# Fitting an antibody to the charged loops of a PepSY domain

A surface crowded with lysines, glutamates and aspartates is a difficult place to bind. Water solvates these groups well, so a binder must replace the hydrogen bonds it displaces while keeping like charges apart. The PepSY domain-containing protein from Bacillaceae poses this problem at a site made largely of loops.

Target sequence: MSKKEEDKIVQRSTQLAKAYFKEKLGYEIIVNKHEFTSRTNGTEIFIYGYEKGDKENKVSATIDYSGDEYKVQMVGIDKKVK

Starting antibody Fv: VH: QVQLVQSGAEVKKPGASVKVSCKASGYTFTEKYIHWVRQAPGQGLEYMGWIDPEDGETNYAQKFQGRVTMTRDTSISTVYMEVRRLRSDDTAVYYCATISSRTNVWGQGTLVTVSS VL: DIVMTQSPSSLSASVGDRVTITCRASQNIINRLHWYQHEPGKAPKLLIYAASNLDGGVTSRFSGSGSGTDFTLTISTLQPEDFATYYCLQNRFYPWTFGGGTKVDIK

The predicted pose of the binder on its target:
């Protein structure tokens, strides 16, 4: 997969993850890392970050980019909000 | 053990500035935001804003925008909160705090008295 | 800014009473509502986080409920050490905002 192709997937997936956390879970996130799956023909990207204003609330999202419409497969919240 | 220790009480005249320090210990200083809250005599708690010690980014409640400045010195694990153009209604106890999903620790408070 | 309307502003109660305090948010804050106890001369103390979770070391006489815009703090059996001022805090939207407080007095 080309670098340009990867960058587009990262940008779109980051925006989808941010929208998901804001709209469904109620807070803004800062994205600071991504990982493509290492599996051959894998179509998942992992998005990592934290809640804006609370670096201890680490978050993740798994996004399937295989179709025309990207899908959030799962999210992780590492710590409870106080 | 997370701890925040604030500078001592201050008496100021209207129009002056005050700078309150908040020294952090017991954790990696850049890992937690520092929030500021004040309480005027006979009044409730009032949120002022936060600073991220890692990069110095700040967010101020609108009431304080333009009069309050928060800074940090990472070499001594200390944040500062300055209020300029003091008025009598700025008399309050000022608190710094680490408020996060895992931490809720407050400084002891700093009384700032503004009087003629 | 989100307005937090806290009721009542004060109350008088006896040891052993059940006390109920409410906060209403001007917008949906989901469960981003936290309760603090504040005694003069001390820093505020977190009691309940995320509407209903008891902070570590806090007596189970305190409980919280609600979601969205309407929230309640309950003290099941008031004790002498519970005479203080209580504040709700919302942390969904910046700036964070406190309720106006509820002073709980003896008698």
């Amino acid at each position: 997969m080309s670098k340009k192709e990867e960058d587009k997937i990262v940008q779109r997936s980051t925006q989808l993850a941010k929208a998901y956390f804001k709209e469904k879970l109620g807070y803004e996130i800062i994205v600071n890392k991504h990982e493509f799956t290492s599996r051959t023909n894998g179509t998942e990207i992992f998005i990592y970050g934290y809640e804006k204003g609370d670096k201890e609330n680490k978050v993740s999202a798994t996004i399937d980019y295989s179709g025309d419409e990207y899908k959030v497969q799962m999210v992780g919240i590492d710590k409870k909000v106080k | 053990q997370v701890q925040l220790v604030q500078s001592g009480a201050e008496v100021k005249k209207p129009g002056a500035s005050v700078k309150v320090s908040c020294k952090a210990s017991g954790y990696t200083f850049t890992e937690k935001y520092i929030h500021w809250v004040r309480q005027a005599p006979g009044q409730g708690l009032e949120y002022m804003g936060w600073i991220d010690p890692e990069d110095g980014e700040t967010n101020y409640a609108q009431k304080f925008q333009g009069r309050v400045t928060m800074t940090r010195d990472t070499s001594i694990s200390t944040v500062y909160m300055e209020v300029r153009r003091l008025r009598s209604d700025d008399t309050a106890v000022y608190y710094c705090a680490t408020i996060s999903s895992r931490t809720n620790v407050w400084g002891q408070g700093t009384l700032v008295t503004v009087s003629s | 800014d989100i307005v937090m309307t806290q009721s009542p502003s004060s109350l008088s109660a006896s040891v052993g009473d059940r006390v109920t305090i409410t906060c209403r948010a001007s917008q949906n804050i989901i469960n981003r509502l936290h309760w603090y106890q504040h005694e003069p001369g001390k820093a505020p103390k977190l009691l309940i986080y995320a509407a209903s979770n008891l902070d570590g070391g806090v007596t189970s006489r305190f409980s919280g409920s609600g979601s969205g815009t309407d929230f309640t703090l309950t003290i099941s059996t008031l004790q002498p050490e519970d005479f203080a001022t209580y504040y709700c805090l919302q942390n969904r939207f910046y700036p964070w905002t406190f309720g106006g407080g509820t002073k709980v007095d003896i008698k």

All structures and binding outcomes here are computed predictions, with no affinity measurements behind them. Numbering is sequential along each chain rather than by an antibody scheme. Antibody residues are marked heavy or light, and all others belong to the target. Each trial mutates the incumbent, the best design so far, and is compared with it.

## The light-chain loops and CDR-H3

Trial 1 puts threonine in place of light Ile30, which grazes target Leu25 and Gly26, and histidine in place of light Asn91, which hydrogen-bonds to the backbone of Lys82. The calculation disfavors the pair. No reliable pose emerges, so the idea that a rigid imidazole cannot reproduce the amide's bond remains a guess.

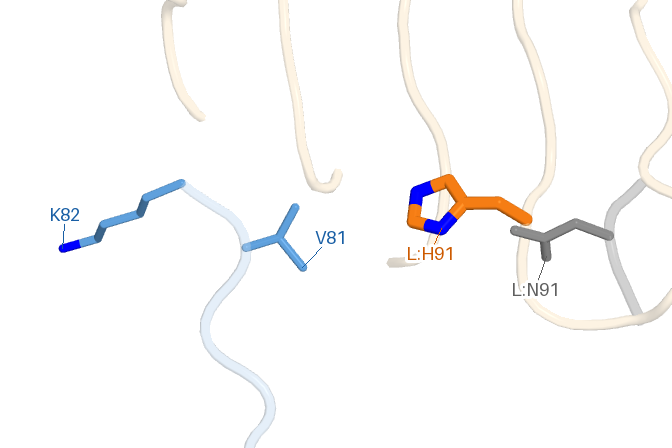
Histidine in place of light Asn91 near target Val81 and Lys82, with the old side chain gray, the new one orange and the target's residues blue. Each close-up shows one of several predicted models, with close polar atoms joined by dashes; the description keeps to bonds found in a majority of the models.

Trial 2 works within CDR-H3, with threonine in place of heavy Arg102, which rests against target Glu56, and leucine in place of heavy Asn104, which has no lasting contact. This is expected to reduce affinity. The complex cannot be modelled with confidence, but removing a positive charge beside a glutamate is a plausible cost.

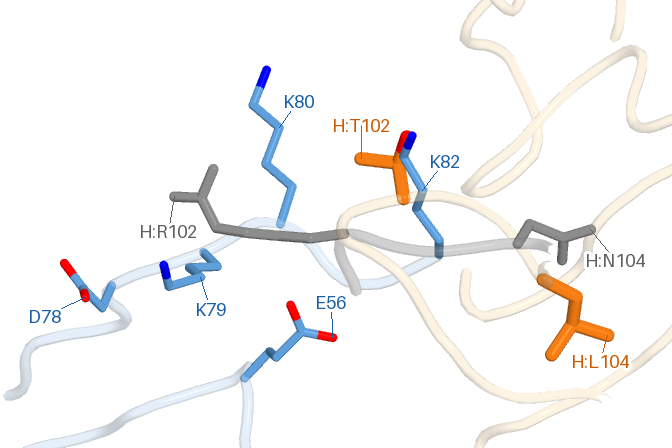
Threonine at heavy 102 and leucine at heavy 104, laid onto the earlier pose near target Glu56, Asp78 and Lys82.

Heavy Tyr33 lies against target Gly53 and Lys55, while heavy Ser101 hydrogen-bonds to Asp54 and touches Asn57. Trial 3 puts leucine in place of the tyrosine and asparagine in place of the serine. The modelled interaction gets weaker, and the pose is uncertain. A branched side chain may cover the loop less well than a flat ring.

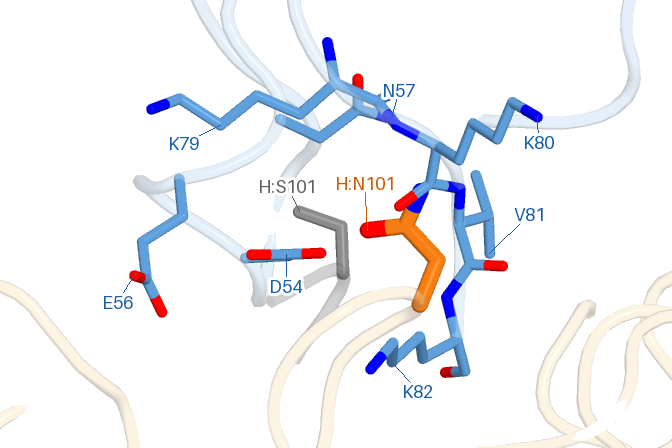
Asparagine in place of heavy Ser101, laid onto the earlier pose near target Asp54, Glu56 and Asn57.

Trial 4 tries arginine in place of that same heavy Ser101, with tyrosine in place of heavy Ser100, a hydrogen-bond partner of target Glu56. Predicted binding is about unchanged, and the incumbent stays. Without a trustworthy pose, it is unclear how these much larger side chains are accommodated.

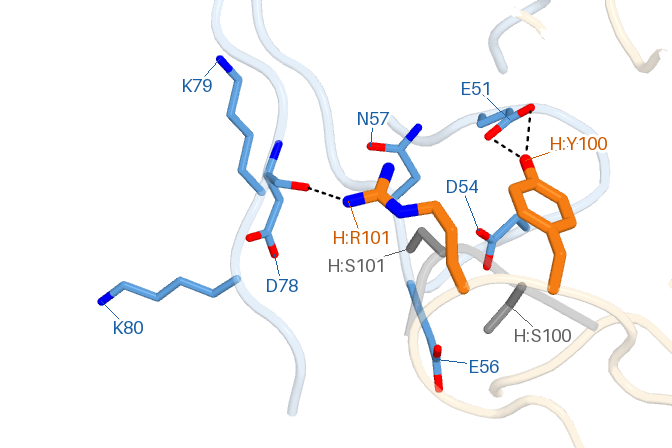
Tyrosine at heavy 100 and arginine at heavy 101 near target Glu51, Asp54, Glu56 and Asp78.

Trial 5 puts glutamine in place of heavy Lys32, which forms a salt bridge with target Glu56, and glutamate in place of heavy Arg102, which also touches Glu56. It adds isoleucine in place of light Arg92, which lies against Gly26. The variant is expected to be a weaker binder. Its placement is unresolved, though trading positive charges for a negative one around Glu56 probably invites repulsion.

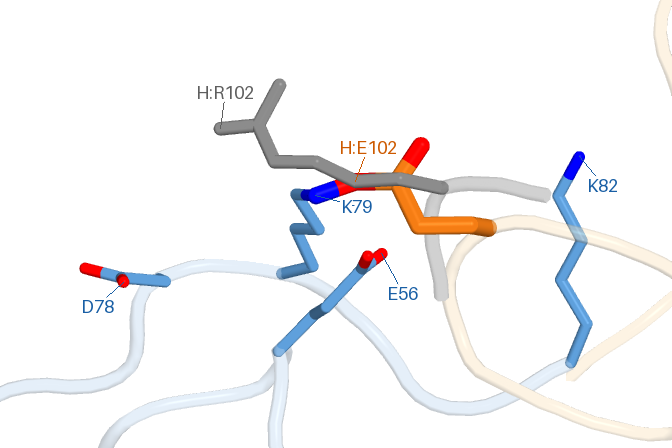
Glutamate in place of heavy Arg102 near target Glu56, Asp78 and Lys79.

## Around the target loop from Gly53 to Glu56

Trial 6 uses phenylalanine in place of heavy Tyr33, the ring against Gly53 and Lys55, and valine in place of heavy Ile99, which brushes Lys82. The pair is disfavored by the calculation and yields no dependable pose. Either the tyrosine hydroxyl or the isoleucine's extra carbon may matter, but the trial cannot separate them.

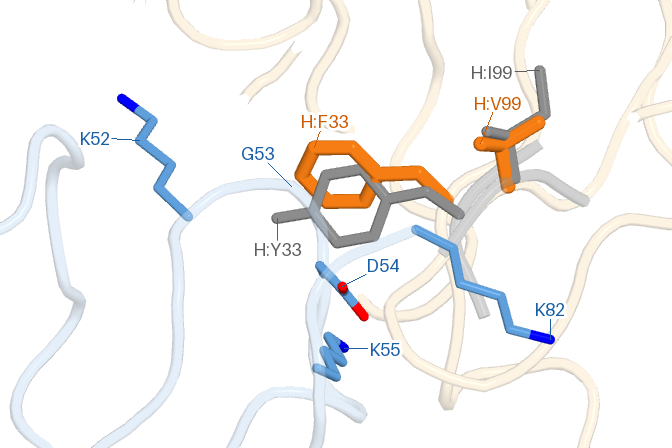
Phenylalanine at heavy 33 and valine at heavy 99, laid onto the earlier pose near target Gly53, Lys55 and Lys82.

Trial 7 puts arginine in place of heavy Tyr33 and proline in place of light Arg32, which pairs with target Glu51 and touches Val81. The modelled interaction weakens, with no clear binding geometry. Proline cannot form the salt bridge and restricts the backbone, while the new arginine may be repelled by Lys55.

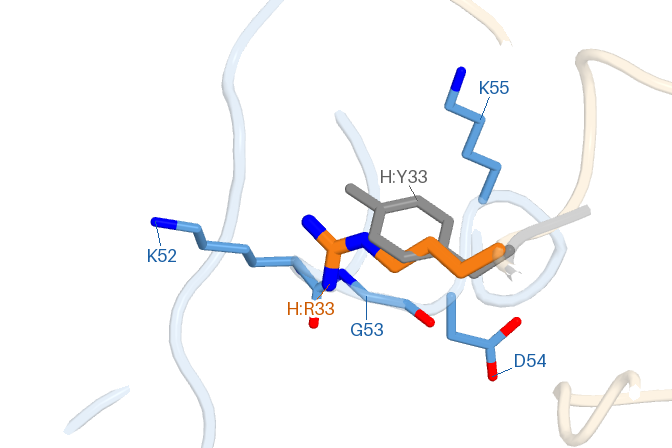
Arginine in place of heavy Tyr33, laid onto the earlier pose near target Lys52, Gly53 and Lys55.

Trial 8 places aspartate at heavy Glu31, which skims target Lys55, and asparagine at both heavy Asp52, salt-bridged to Lys55, and heavy Thr103, hydrogen-bonded to Glu56. Expected affinity hardly moves, so the mutations are not kept.

The pose shifts, with heavy Asp31 still skimming Lys55, heavy Asn52 hydrogen-bonding to it, and heavy Asn103 bonding to Glu56 through its backbone. Heavy His35 gains a bond to the Gly53 backbone, while light Tyr49 leaves Lys82. These exchanges may roughly cancel.

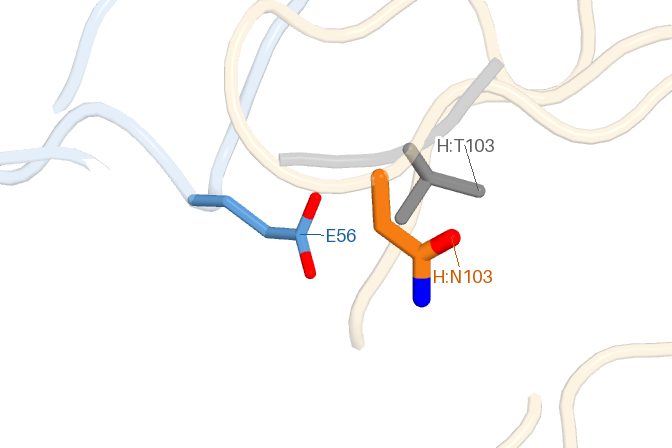
Asparagine in place of heavy Thr103 beside target Glu56.

Trial 9 puts glutamate in place of heavy Asp52, the partner of Lys55, and arginine in place of light Trp96, which makes no steady contact. This is expected to enhance affinity greatly, and the variant becomes the incumbent.

Heavy Glu52 keeps the salt bridge and also packs against Lys55, plausibly thanks to its extra methylene. Light Arg96 and heavy His35 both hydrogen-bond to the backbone of Gly53, which has no side chain to obstruct them, and heavy Tyr33 extends its packing to Tyr50 and Asp54. A closer fit around the loop probably explains the gain, though neither mutation can claim it alone.

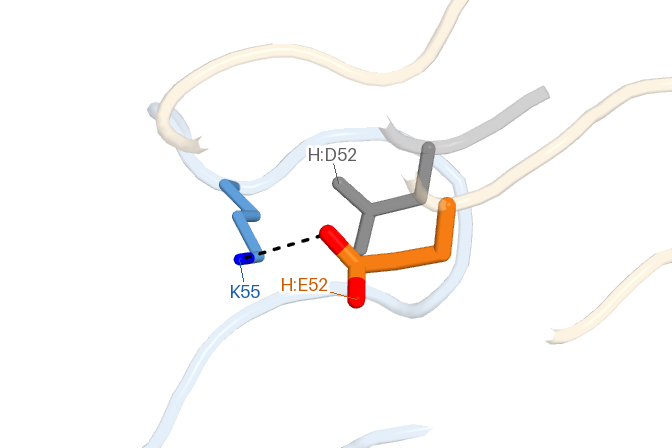
Glutamate in place of heavy Asp52 beside target Lys55.

Trial 10 tests lysine in place of heavy Glu52, which holds target Lys55, and threonine in place of light Asp55. That aspartate pairs with Lys82 in the starting design but has no steady contact in the incumbent. The result is expected to be a weaker binder.

Heavy Lys52 hydrogen-bonds to target Tyr50 instead, and light Thr55 and light Tyr49 pack against Val81. These contacts apparently do not repay the lost salt bridge. Target Lys55 seems to accept an acid or a neutral amide here more readily than another positive charge.

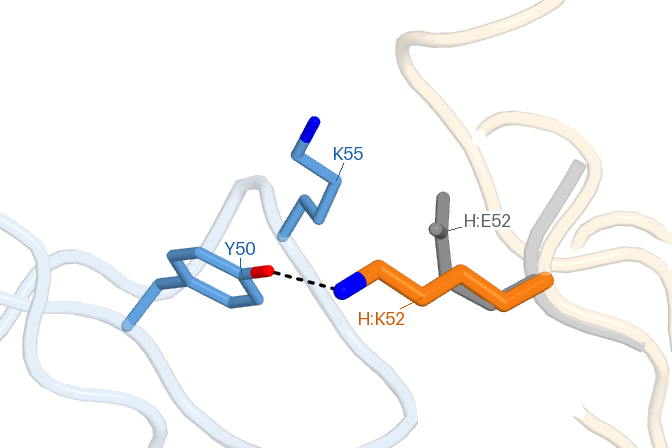
Lysine in place of heavy Glu52 near target Tyr50 and Lys55.

## The light-chain face and its heavy-chain neighbors

Light Arg32 now packs against and hydrogen-bonds to target Gly26 and Tyr27, and pairs with Glu51, but it sits close to the like charge of Lys79. Trial 11 puts methionine in its place, with asparagine in place of heavy His35, which bonds to the Gly53 backbone. The calculation finds little difference, and the incumbent stands.

Light Met32 retains only packing on Tyr27, heavy Asn35 loses touch with the target, and light Asn91 loses a bond to Glu51. Relief from the repulsion with Lys79 and a new salt bridge from heavy Glu31 to Lys58 may compensate.

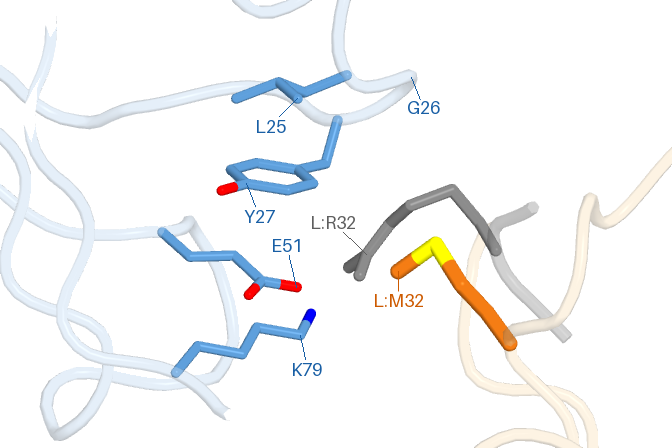
Methionine in place of light Arg32 near target Gly26, Tyr27, Glu51 and Lys79.

Trial 12 restores tryptophan in place of light Arg96, which bonds to the Gly53 backbone, and puts histidine in place of the unengaged light Asp55. Predicted affinity falls.

Light His55 makes no steady contact either, and the tryptophan packs on Gly53 without the hydrogen bond. Light Arg32 loses its hydrogen bonds to Gly26 and Tyr27, and light Asn91 its bond to Glu51. Light Arg96 may therefore help seat the whole light chain, although the histidine could contribute to the loss.

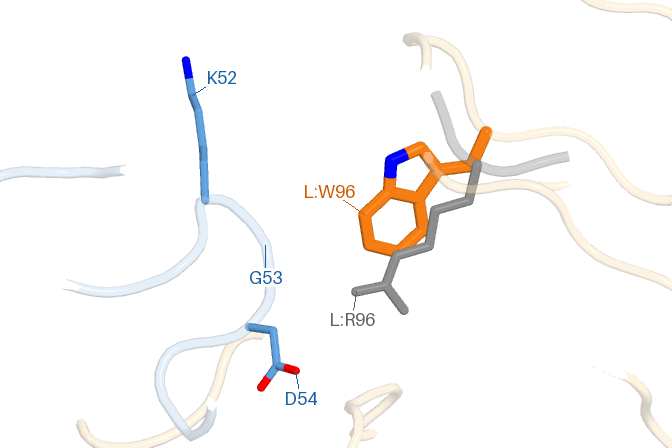
Tryptophan in place of light Arg96 near target Lys52, Gly53 and Asp54.

Trial 13 puts lysine in place of heavy Arg102, which rests on Glu56, along with glycine in place of heavy Asn104 and lysine in place of light Asp55, both lacking steady contacts. The calculation favors the combination, and all three mutations pass into the new incumbent.

Heavy Lys102 keeps contact with Glu56, reaches Val81 and forms a salt bridge with Asp78, while the other two still make no stable contact. Heavy Ser100 gains a hydrogen bond to Asp54 as heavy Ser101 loses one, and heavy Tyr33 gives up a bond to the Gly53 backbone. The new salt bridge is the most visible explanation, but indirect effects of the other mutations remain possible.

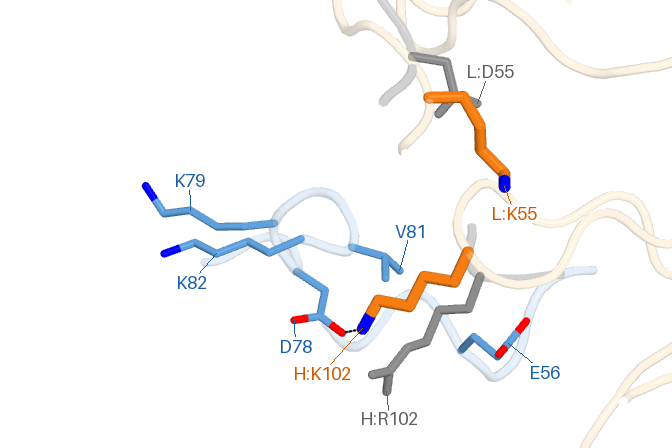
Lysine at heavy 102 and at light 55 near target Glu56, Asp78, Val81 and Lys82.

Trial 14 introduces tyrosine in place of light Arg32, which engages Gly26, Tyr27 and Glu51, and tryptophan in place of light Tyr49, a framework residue that packs on Lys80 and bonds to its backbone. The modelled interaction gets much weaker, and no convincing pose is found. Since a variant with methionine at light 32 holds its ground, ring bulk at either position seems a likelier cause than lost charge alone.

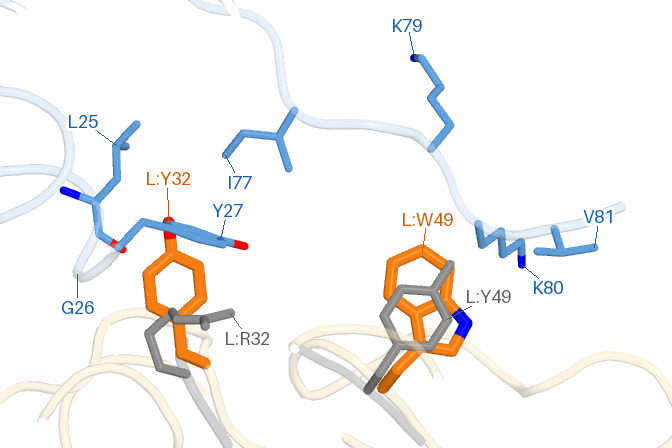
Tyrosine at light 32 and tryptophan at light 49, laid onto the earlier pose near target Gly26, Tyr27, Lys80 and Val81.

## CDR-H3 and the surrounding rim

Trial 15 puts aspartate in place of heavy Glu54, which is salt-bridged to target Lys55, and lysine in place of heavy Ser100, which bonds to target Asp54 and Glu56. Histidine also replaces light Ile30, which packs on Leu25. Together they are expected to reduce affinity sharply.

The shorter acid hardly reaches Lys55. Heavy Lys100 pairs with Glu51 and touches target Asp54 but loses the serine's hydrogen bonds, while light His30 lies against Leu25 and Gly26. A new salt bridge apparently cannot make up for a looser hold on the central loop.

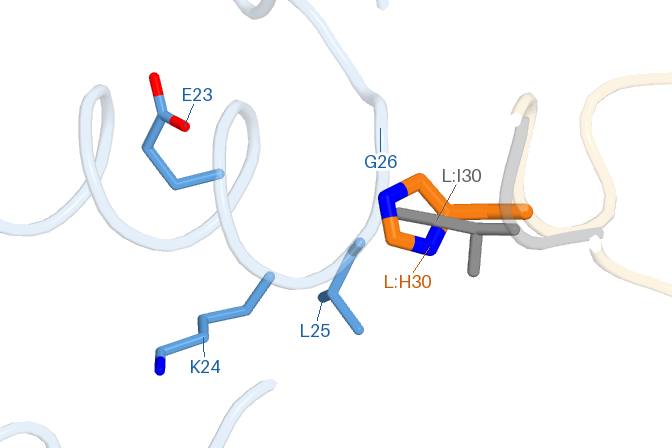
Histidine in place of light Ile30 near target Lys24, Leu25 and Gly26.

Trial 16 uses isoleucine in place of heavy Thr98, which just grazes Gly53, and alanine in place of light Tyr94, which has no persistent contact. The variant is expected to be a stronger binder and takes over as incumbent.

Heavy Ile98 only brushes Glu56 and light Ala94 stays clear of the target, but heavy Tyr33 regains its bond to the Gly53 backbone. The mutated residues' own contacts do not explain the gain, which may come from a subtle repositioning of the loops.

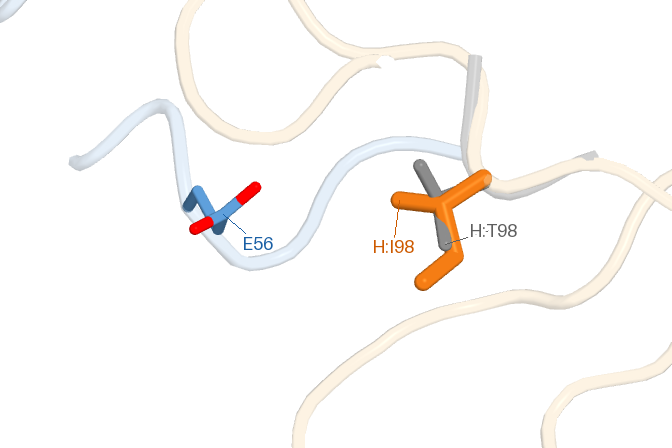
Isoleucine in place of heavy Thr98 near target Glu56.

Heavy Tyr33 now covers target Tyr50 and the stretch from Lys52 to Lys55. Trial 17 puts glycine in its place, with tryptophan in place of heavy Ile98, at the margin of Glu56. The calculation strongly disfavors this pair and cannot settle on a pose. Glycine removes a broad packing surface, and the tryptophan may crowd the base of CDR-H3.

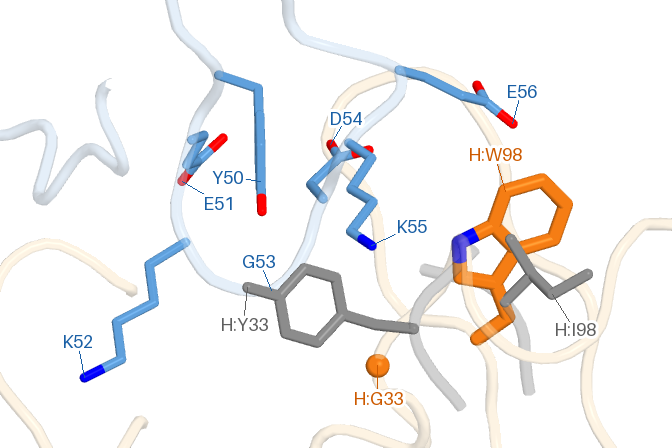
Glycine at heavy 33 and tryptophan at heavy 98 near target Tyr50, Gly53, Lys55 and Glu56.

Trial 18 puts alanine in place of heavy Ser100, the partner of target Asp54 and Glu56. It adds tyrosine in place of heavy Ser101, which skims Asp54 and Lys79, and phenylalanine in place of light Asn31, which skims Leu25. A far weaker binder is predicted.

Heavy Tyr101 packs on Glu56 and Lys79 and bonds to Asp78, light Phe31 meets Tyr27 and Val81, and heavy Glu57 pairs with target Lys52. However, heavy Ala100 merely touches Glu56, and heavy Tyr33 loses Asp54. Leaving the two acids without the serine hydroxyl may outweigh the added contacts, though trial 4 replaces both serines in the starting design with little effect.

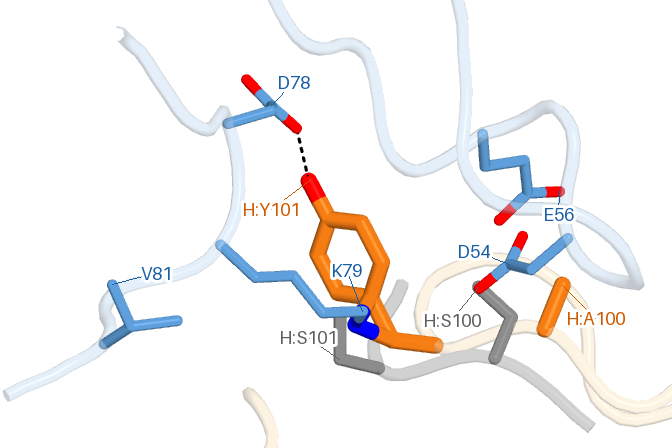
Alanine at heavy 100 and tyrosine at heavy 101 near target Asp54, Glu56, Asp78 and Lys79.

## The interface as a whole

The best design comes from trial 16. It carries heavy Glu52, Ile98, Lys102 and Gly104 with light Lys55, Ala94 and Arg96. Its interface is modelled with confidence, and it is predicted to bind far more strongly than the starting design.

Final sequence: VH: QVQLVQSGAEVKKPGASVKVSCKASGYTFTEKYIHWVRQAPGQGLEYMGWIEPEDGETNYAQKFQGRVTMTRDTSISTVYMEVRRLRSDDTAVYYCAIISSKTGVWGQGTLVTVSS VL: DIVMTQSPSSLSASVGDRVTITCRASQNIINRLHWYQHEPGKAPKLLIYAASNLKGGVTSRFSGSGSGTDFTLTISTLQPEDFATYYCLQNRFAPRTFGGGTKVDIK

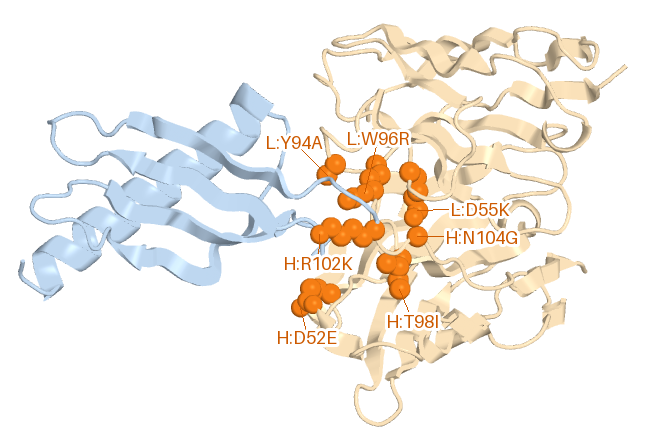
The whole final complex, with the target pale blue, the antibody pale orange and side chains that differ from the start shown as orange spheres.

The predictions favor a close hold on the target loop from Lys52 to Glu56. Target Lys55 is best met by glutamates at heavy 52 and 54, while Glu56 takes a positive charge from heavy Lys32 and hydroxyls from heavy Ser100 and Thr103. Heavy Lys102 links that loop to Asp78. Tyrosine at heavy 33 covers the loop and joins heavy His35 in bonding to the Gly53 backbone.

On the light chain, the predictions favor a long, flexible side chain at position 32 facing Tyr27 and Glu51, supported by light Ile30, Tyr49, Asn91 and Arg92. Arginine also appears preferable at light 96, although its bond to Gly53 is not a steady feature of the final model.

The calculations argue against replacing heavy Tyr33, shortening heavy Glu54, placing like charges opposite target Lys55 or Glu56, and adding large rings at light 32, light 49 or heavy 98. These lessons are inferences from mutations made in combination. Across them, extra contacts at the rim are not predicted to compensate for lost polar partners on the central loop.